# Side-chain swaps in a minibinder against a DarT domain-containing protein

The starting design was a 93-residue helical minibinder that lay with its third and fourth helices against a largely loop-built surface. Its target was a DarT domain-containing protein from Bacteroidota, possibly represented by just one domain. All structures and binding effects here were computed, not measured.

Target sequence: MSLYRMTHIENIPHILTHGITHRTSHNSNPNFISIGDVSLIDTRSRKIISVDNGDLFNPNAKVITLGDYIPFYFGVKMPMLYVMQHGGNFVERATPPQNIVYIVCRIKNIVNAGMTFYFSDGHGTDSLTSFYDTTHINNLANIVDIKAIKTSYWGGPENLDLRRKKQAEFLISGDIPPNFISGYGCYNEESKQRLIAMGIADEKIQIVPQAYY

Starting binder: SEKEELLKKLKELFKKAGLSEEEAEKIVKKFEENYKKALKELDFLLLKIIIDEYDKIKERLLDSPEAIKIRQVFRAFMLIVIKELHEKVRKKQ

Modelled complex:
């Protein structure tokens, strides 16, 4: 199963050198270009989450701060991508799809490396979302709703829980070295050539306009 | 019903977290009215209204030791109602 993280194409050179870094990392990108919702980023930095493993009454649930982790999604065409491409809410400015790159990691490699992680059954700031630790990784397929993740239509009030489940997250503690990046997704040939010029091998880049709005 | 027992538990947790009896009862009664209407009229917007109201109350209770438990009970209640509403819509089709 793959993990997906969206970033501005201008951030890729730093990632090739230092990996995927948390904003508080010593190795963080001083020229980072955010494509995310500023209000959501601020909310996540203060959001306290109980990792209850789906047990409503777990007295020993670990408490974490959501913004301390590097988030990945389990799929593409996330609702936030629509906002990034078209603007809205507190997105600083719309980002054209040719400037948005998917970074692809494999869950297996993160698990085998013994990294600390958590995952959720929905969007991290949603009131209905539950969080799970490493002890539940073998139950991932029952916790994360694959049908919701693959759905292209998520609008309207009848899809409120579908939209939440589509945005399930994989949260990694600490920086992720460059060798954990399995591949890149981009919008068109122009973007692909930019990534090649940055030093990425052609076979690691896939043009996937269907993963964009 | 399980939904109504969860709302009863939610009311007691709101009171323990510092809401008055009157305010806690008013909130839970509104949740009950809206979920029952949502199931009767097959209206997901009423469920969204419940969640939006809960989110406002949550902001007032962030420092409460009951905050995590309140979230867990509310989540359990909402997931039951959401599932039931989807089943009713499917059967009508």
């Amino acid at each position: 199963m793959s993990l997906y993280r969206m970033t501005h194409i201008e951030n890729i050179p730093h990632i090739l050198t230092h990996g995927i870094t948390h904003r508080t990392s010593h190795n963080s990108n001083p020229n980072f270009i955010s494509i995310g919702d500023v209000s959501l980023i601020d909310t996540r930095s203060r959001k306290i989450i109980s990792v209850d493993n789906g047990d409503l009454f777990n007295p020993n649930a670990k408490v974490i701060t959501l913004g301390d982790y590097i988030p990945f999604y389990f799929g593409v065409k996330m609702p936030m991508l629509y906002v990034m491409q078209h603007g809205g809410n507190f997105v600083e400015r719309a980002t054209p799809p040719q400037n948005i790159v998917y970074i692809v990691c494999r869950i297996k490699n993160i698990v085998n490396a013994g990294m600390t992680f958590y995952f959720s059954d929905g969007h991290g700031t949603d009131s209905l979302t539950s969080f799970y630790d490493t002890t539940h990784i073998n139950n991932l397929a029952n916790i994360v709703d694959i049908k919701a993740i693959k759905t292209s239509y998520w609008g309207g009030p009848e899809n409120l829980d579908l939209r939440r489940k589509k945005q399930a997250e994989f949260l990694i503690s600490g920086d992720i070295p460059p060798n954990f990046i399995s591949g890149y997704g981009c919008y068109n040939e122009e973007s692909k050539q930019r990534l090649i010029a940055m030093g990425i091998a052609d076979e690691k880049i896939q043009i996937v306009p269907q993963a964009y709005y | 019903s399980e939904k109504e027992e969860l709302l009863k538990k939610l009311k007691e947790l709101f009171k323990k977290a510092g809401l008055s009896e009157e305010e806690a009862e008013k909130i839970v009664k509104k949740f009950e009215e809206n979920y029952k209407k949502a199931l009767k009229e097959l209206d997901f917007l009423l469920l969204k209204i419940i969640i939006d109201e809960y989110d406002k109350i949550k902001e007032r209770l962030l420092d409460s030791p009951e905050a995590i438990k309140i979230r867990q009970v509310f989540r359990a209640f909402m997931l039951i109602v959401i599932k039931e509403l989807h089943e009713k819509v499917r059967k009508k089709q």

From helix 3, binder Phe44 rested on target Pro157 and Glu158, while binder Tyr54, Asp55 and Lys58 gathered around target Ser127. From helix 4, binder Phe74 and Met78 covered target Leu128, and binder Arg71 and Arg75 formed salt bridges with target Asp52 and Asp121, respectively. Every swap below was made in the binder and compared with the parent sequence, meaning the best design up to that round.

## Round 1: F44W+V73H

Predicted affinity rose sharply with F44W+V73H, and both swaps entered the parent sequence. Binder Trp44 kept the old contacts with target Pro157 and Glu158 and also reached Leu160. On helix 4, Val73 had made no lasting contact, whereas His73 lay against target Phe57, as binder Gln72 and Ala76 now did too. Larger rings may have covered these partly nonpolar patches better, though neither swap could be credited alone.

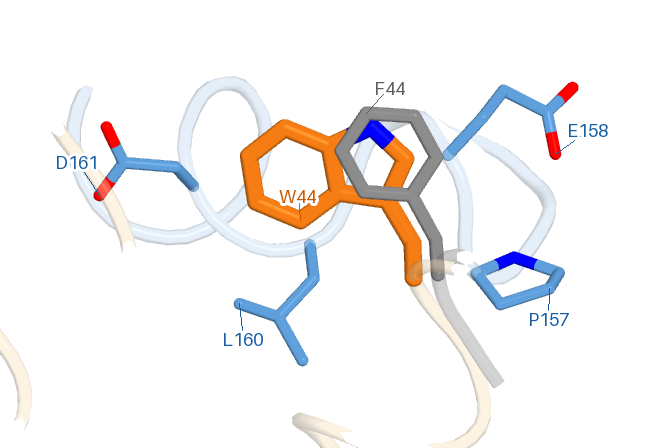
F44W beside target Pro157, Glu158, Leu160 and Asp161, with the old side chain in gray, the new one in orange and target residues in blue. In every panel, a dashed line is a polar contact in that particular model; the text counts only contacts that most of the models share.

## Round 2: I51W+R75H

I51W+R75H was strongly disfavored by the calculation and was dropped. The variant could not be placed reliably on the target. In the parent sequence, binder Ile51 had only grazed target Leu128 and Leu160, but binder Arg75 had formed a salt bridge with target Asp52 and a hydrogen bond to Ser130. Histidine is shorter and mostly uncharged, so it probably could not take over, although the bulky tryptophan may also have interfered.

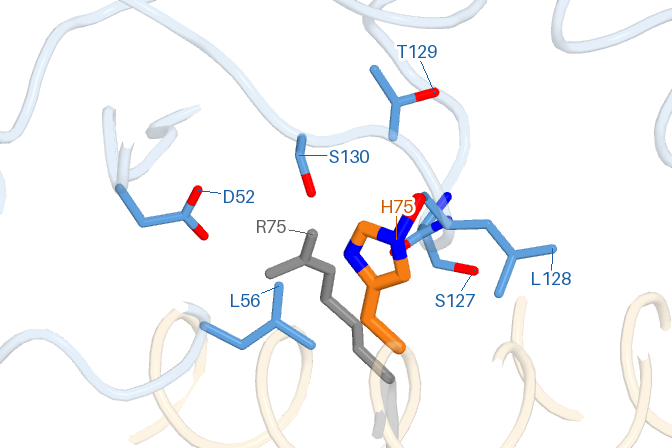
R75H with target Asp52, Leu56, Ser127, Leu128, Thr129 and Ser130.

## Round 3: L45S+Q72R+L79H

Predicted affinity was higher with L45S+Q72R+L79H, and all three were carried forward. Binder Gln72 had rested on target Phe57, whereas Arg72 paired with target Asp52, hydrogen-bonded to Ser50 and lay along Leu56. Binder position 79 moved from target Leu56 to Leu128, where histidine both packed and hydrogen-bonded to the backbone. On helix 3, Ser45 gave up most of leucine's contact with target Pro157. The new polar pairings plausibly outweighed that loss and the weakened hold on target Phe57.

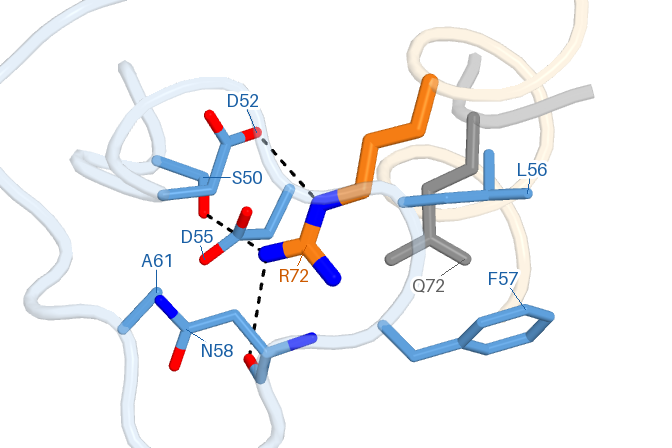
Q72R among target Ser50, Asp52, Leu56, Phe57 and their neighbors.

## Round 4: L62R+R71G

L62R+R71G was predicted to strengthen binding, so this variant became the parent sequence. Binder position 62, in a loop, had no persistent target contact as either leucine or arginine. On helix 4, Gly71 lost the hydrogen bonds that arginine had made to the backbone of target Asp126 and Thr129. The contacts did not explain the gain, but they suggested that those bonds were dispensable.

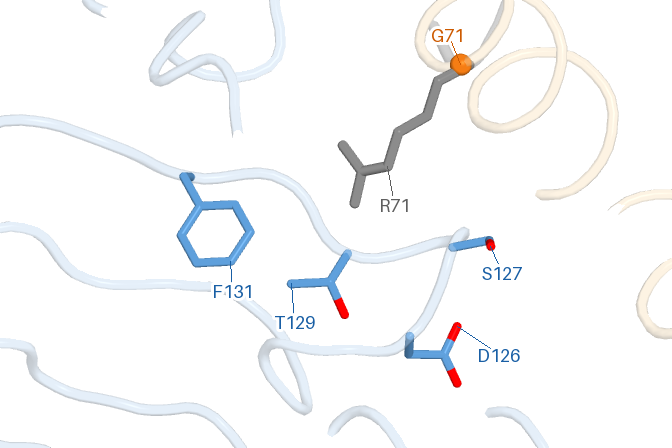
R71G near target Asp126, Ser127, Thr129 and Phe131.

## Round 5: D55R+R75N

With D55R+R75N, predicted affinity fell steeply, and the parent sequence stood. No dependable binding arrangement emerged. Binder Asp55 had hydrogen-bonded to target Ser127, and binder Arg75 had linked target Asp52, Leu128 and Ser130. Asparagine offers neither the reach nor the charge of arginine, a likely handicap here, although the charge reversal at position 55 could have contributed.

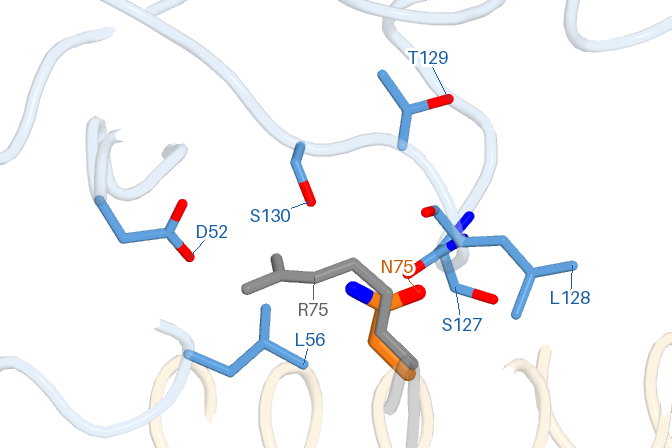
R75N with target Asp52, Leu128, Ser130 and nearby residues.

## Round 6: K58I+I68M+F74T

The calculation heavily disfavored K58I+I68M+F74T, and none was kept. Binder Met68 added target Ile48 to the existing contact with Ser50. However, Ile58 lost lysine's hydrogen bond to target Ser127, and Thr74 no longer reached target Leu128. Binder Arg72 also lost its salt bridge to target Asp52. The extra packing at the edge apparently could not compensate for a looser center.

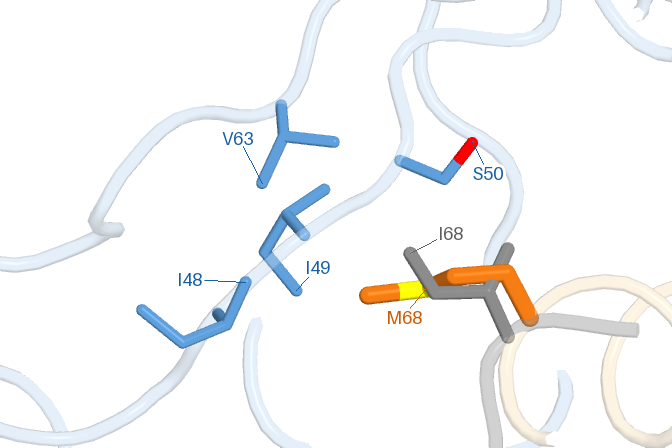
I68M beside target Ile48, Ile49, Ser50 and Val63.

## Round 7: H73Y+F74V+H79T

H73Y+F74V+H79T was predicted to be highly deleterious and was set aside. Binder Tyr73 touched target Phe57 as well as Leu56, but Val74 and Thr79 both lost contact with target Leu128, taking histidine's backbone hydrogen bond with them. These short, branched side chains probably left that leucine poorly covered, and they also suit helices less well.

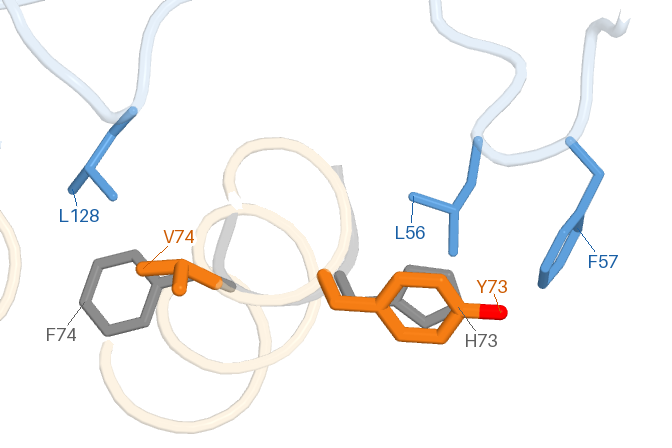
H73Y and F74V with target Leu56, Phe57 and Leu128.

## Round 8: R72Y+I82Y

Predicted affinity was far lower for R72Y+I82Y, which was discarded. Its position on the target was too uncertain to read contacts from. Binder Arg72 had engaged target Ser50, Asp52 and Leu56, while binder Ile82 had rested on target Asp161. Tyrosine cannot form the salt bridge to Asp52, and either new ring might have been hard to accommodate.

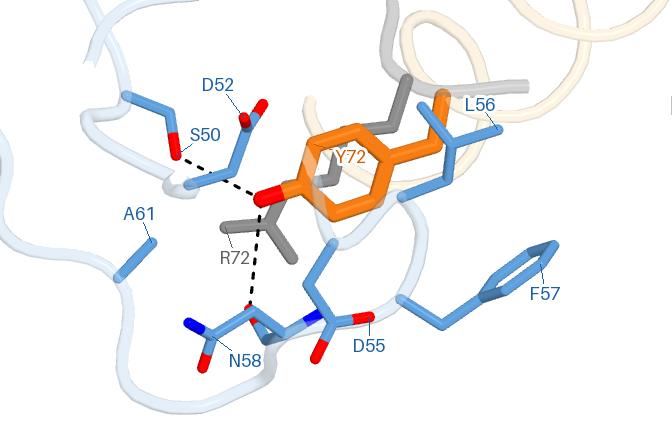
R72Y among target Ser50, Asp52, Leu56 and surrounding residues.

## Round 9: I51W+H79K

I51W+H79K was predicted to weaken binding greatly, leaving the parent sequence unchanged. Binder Trp51 spread beyond target Leu128 to Asp126, Leu160 and Asp161. Binder Lys79 kept the backbone bond to target Leu128 and gained bonds to Asp121 and Ser130, but it stopped packing on the leucine and approached the like-charged target Arg164. Meanwhile, binder Trp44 lost target Leu160 and binder Arg75 lost its hydrogen bond to target Ser130. The newcomers may have competed with established contacts.

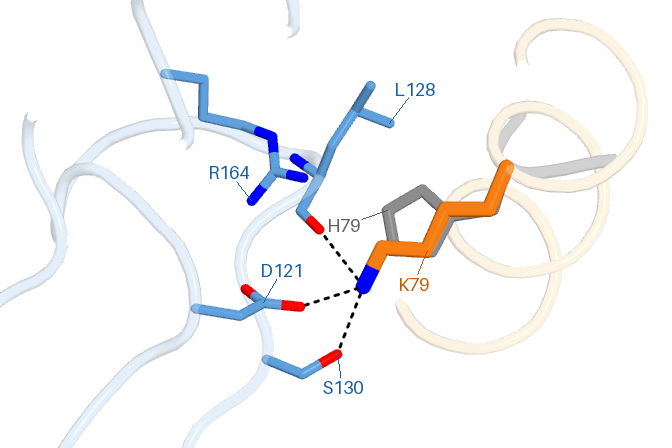
H79K with target Asp121, Leu128, Ser130 and Arg164.

## Round 10: W44M+D55Y+H73L

Predicted affinity dropped substantially with W44M+D55Y+H73L, and the swaps were not retained. Binder Met44 only brushed the target Pro157, Glu158 and Leu160 patch that tryptophan had covered. Binder Tyr55 touched target Ser127 without aspartate's hydrogen bond, while Leu73 preserved the contact with target Leu56. The loss of a broad, flat ring and of a polar anchor seemed the likeliest costs.

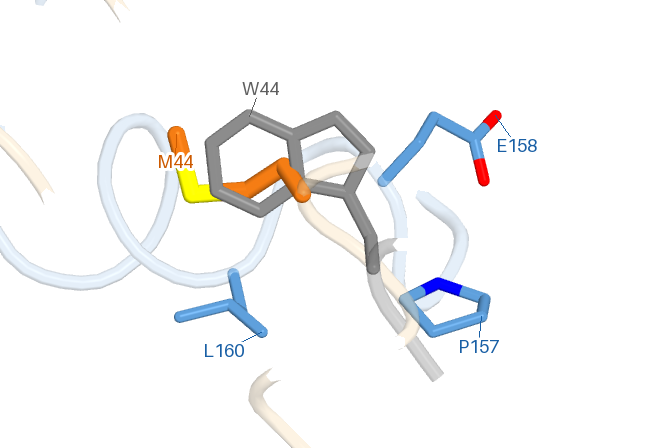
W44M against target Pro157, Glu158 and Leu160.

## Round 11: S45K+I51V

S45K+I51V was disfavored by the calculation, so the parent sequence remained. Binder Lys45 packed on target Pro157, which serine had scarcely reached, and Val51 still met target Leu128. Elsewhere, binder Lys48 replaced Trp44 against target Leu160, and binder Ile68 left target Ser50. The swapped residues' own contacts offered little explanation, though helix 3 may have settled less snugly.

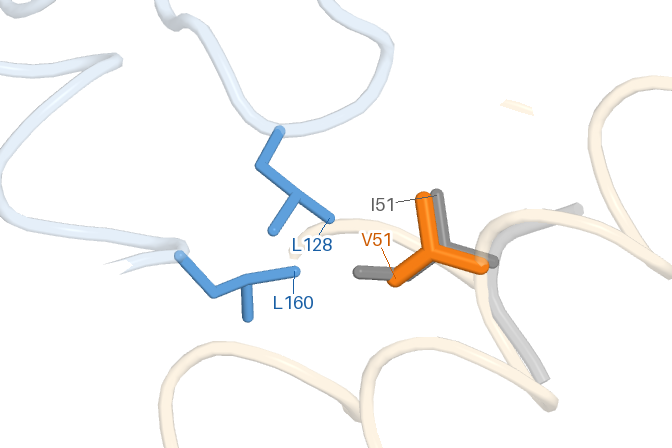
I51V near target Leu128 and Leu160.

## Round 12: K58D+H79Q

Predicted affinity was lower with K58D+H79Q, and neither swap went forward. Binder Asp58 removed a positive charge from beside target Lys47, but hardly touched that residue and lost the hydrogen bond to target Ser127. Binder Gln79 only skimmed target Leu128 and Ser130, without histidine's backbone bond. Those losses apparently mattered more than the charge relief or a new salt bridge between binder Glu59 and target Arg46.

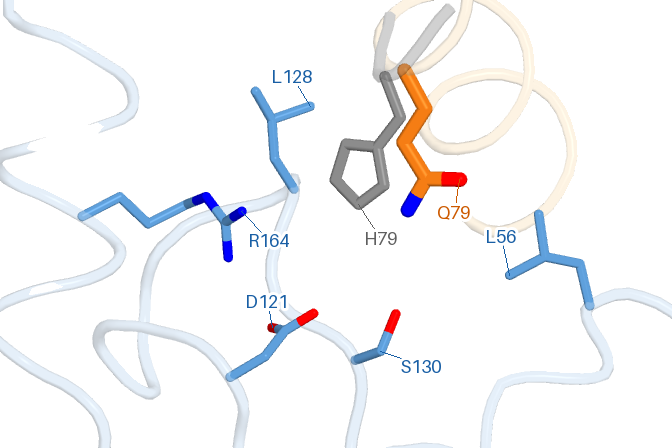
H79Q with target Leu56, Asp121, Leu128, Ser130 and Arg164.

## Round 13: W44F+H79K+H86Y

W44F+H79K+H86Y was predicted to be deleterious and was passed over. Binder Phe44 touched the same target residues as tryptophan, including Leu160, and position 86 had no lasting contact before or after. Binder Lys79 again paired with target Asp121, sat near Arg164 and gave up packing on Leu128. Together with round 9, this suggested that histidine suited the spot better, although the smaller ring at position 44 may have shared the cost.

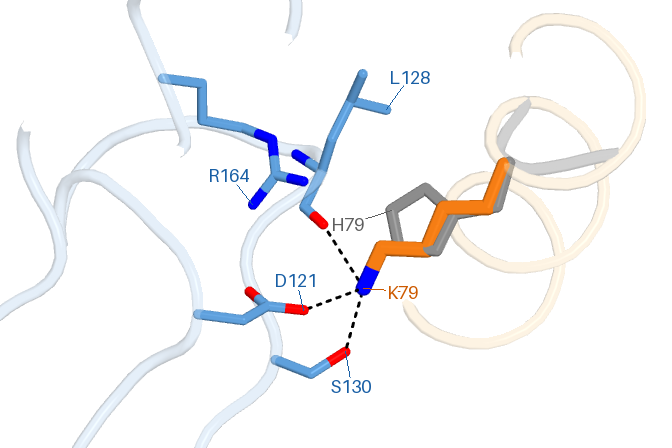
H79K amid target Asp121, Leu128, Ser130 and Arg164.

## Round 14: K48F+K58F

Predicted affinity fell a long way with K48F+K58F, and both were dropped. Binder Phe48 packed on target Pro157 and Leu160, where lysine had only grazed the latter. Binder Phe58, however, lost the hydrogen bond to target Ser127, and binder Arg62 came close to the like-charged target Arg46. As in rounds 6 and 12, the lost Ser127 bond was a plausible contributor.

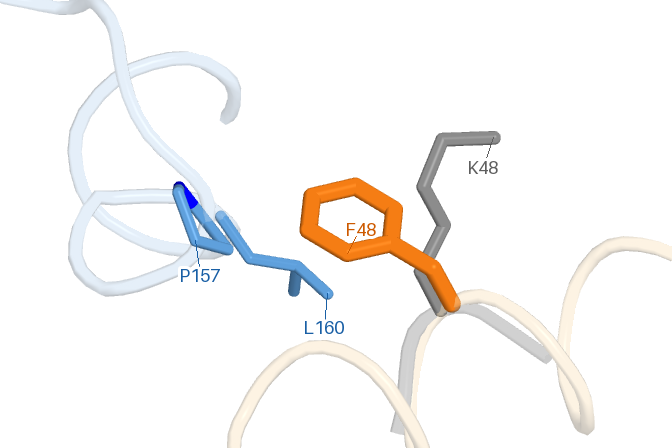
K48F beside target Pro157 and Leu160.

## Round 15: F74K+R75A

The calculation came out strongly against F74K+R75A, and the parent sequence was kept. Binder Lys74 traded packing on target Leu128 for a hydrogen bond to Ser127, while binder Tyr54, Asp55 and Lys58 all lost their hold on that serine. Binder Ala75 still touched target Leu128 but could not bond to Asp52 or Ser130. The pair seemed to disrupt both the nonpolar center and its polar surroundings.

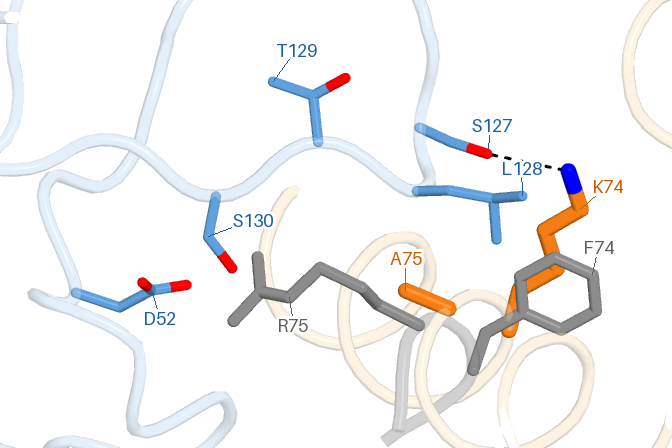
F74K and R75A with target Asp52, Ser127, Leu128, Thr129 and Ser130.

## Round 16: I51N+A76D

I51N+A76D was predicted to weaken binding markedly and was not adopted. Binder Asn51 made only glancing contact with target Ser127 and Leu128, where isoleucine had packed on the leucine. Binder Asp76, like alanine, hardly met target Leu56, and binder Trp44 slipped off target Leu160. Placing polar groups beside these leucines probably cost hydration without providing bonding partners.

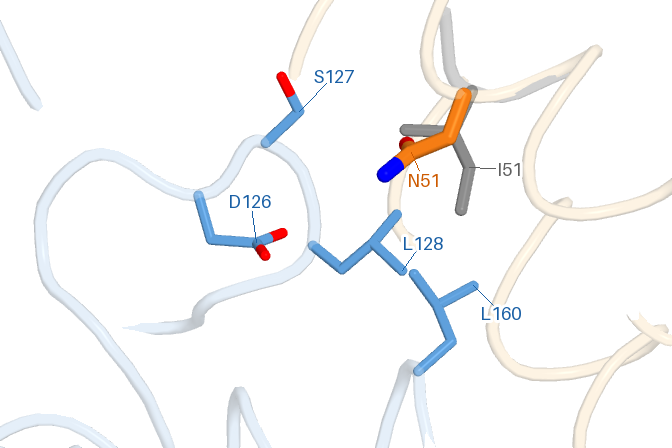
I51N near target Asp126, Ser127, Leu128 and Leu160.

## The final design and what the target wants

The best design came from round 4 and carried F44W+L45S+L62R+R71G+Q72R+V73H+L79H. Its predicted affinity was far higher than that of the start, and its interface was modelled with confidence.

Final binder: SEKEELLKKLKELFKKAGLSEEEAEKIVKKFEENYKKALKELDWSLLKIIIDEYDKIKERLRDSPEAIKIGRHFRAFMHIVIKELHEKVRKKQ

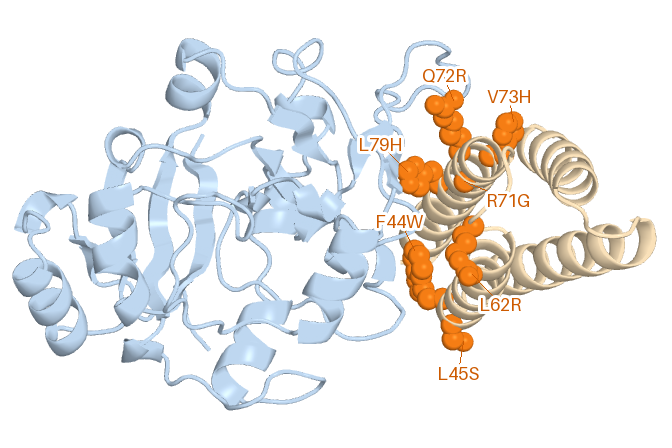
The whole final complex, with the target in pale blue, the binder in pale orange and side chains that differ from the start as orange spheres.

Because swaps always came in groups, the preference at each position remained an inference. The predictions favored close cover of target Leu128 by nonpolar binder Ile51, Phe74 and Met78, together with His79, which both packed and bonded to the backbone. Around that center, they favored long, positive side chains at binder positions 72 and 75, where arginines shared target Asp52 and bonded to Ser50 and Ser130, respectively. They also favored hydrogen-bonding partners for target Ser127, supplied by binder Asp55 and Lys58 alongside the ring of Tyr54.

At the edges, the predictions favored a broad aromatic at binder position 44 over target Pro157, Glu158 and Leu160. Binder Ile68, His73 and Ile82 added packing on target Ser50, Leu56 and Asp161, respectively. The calculations argued against replacing either Asp52-binding arginine, shrinking the side chains around target Leu128, giving up the Ser127 bonds or placing lysine near target Arg164. Extra contacts were not favored when they came at the expense of these central ones.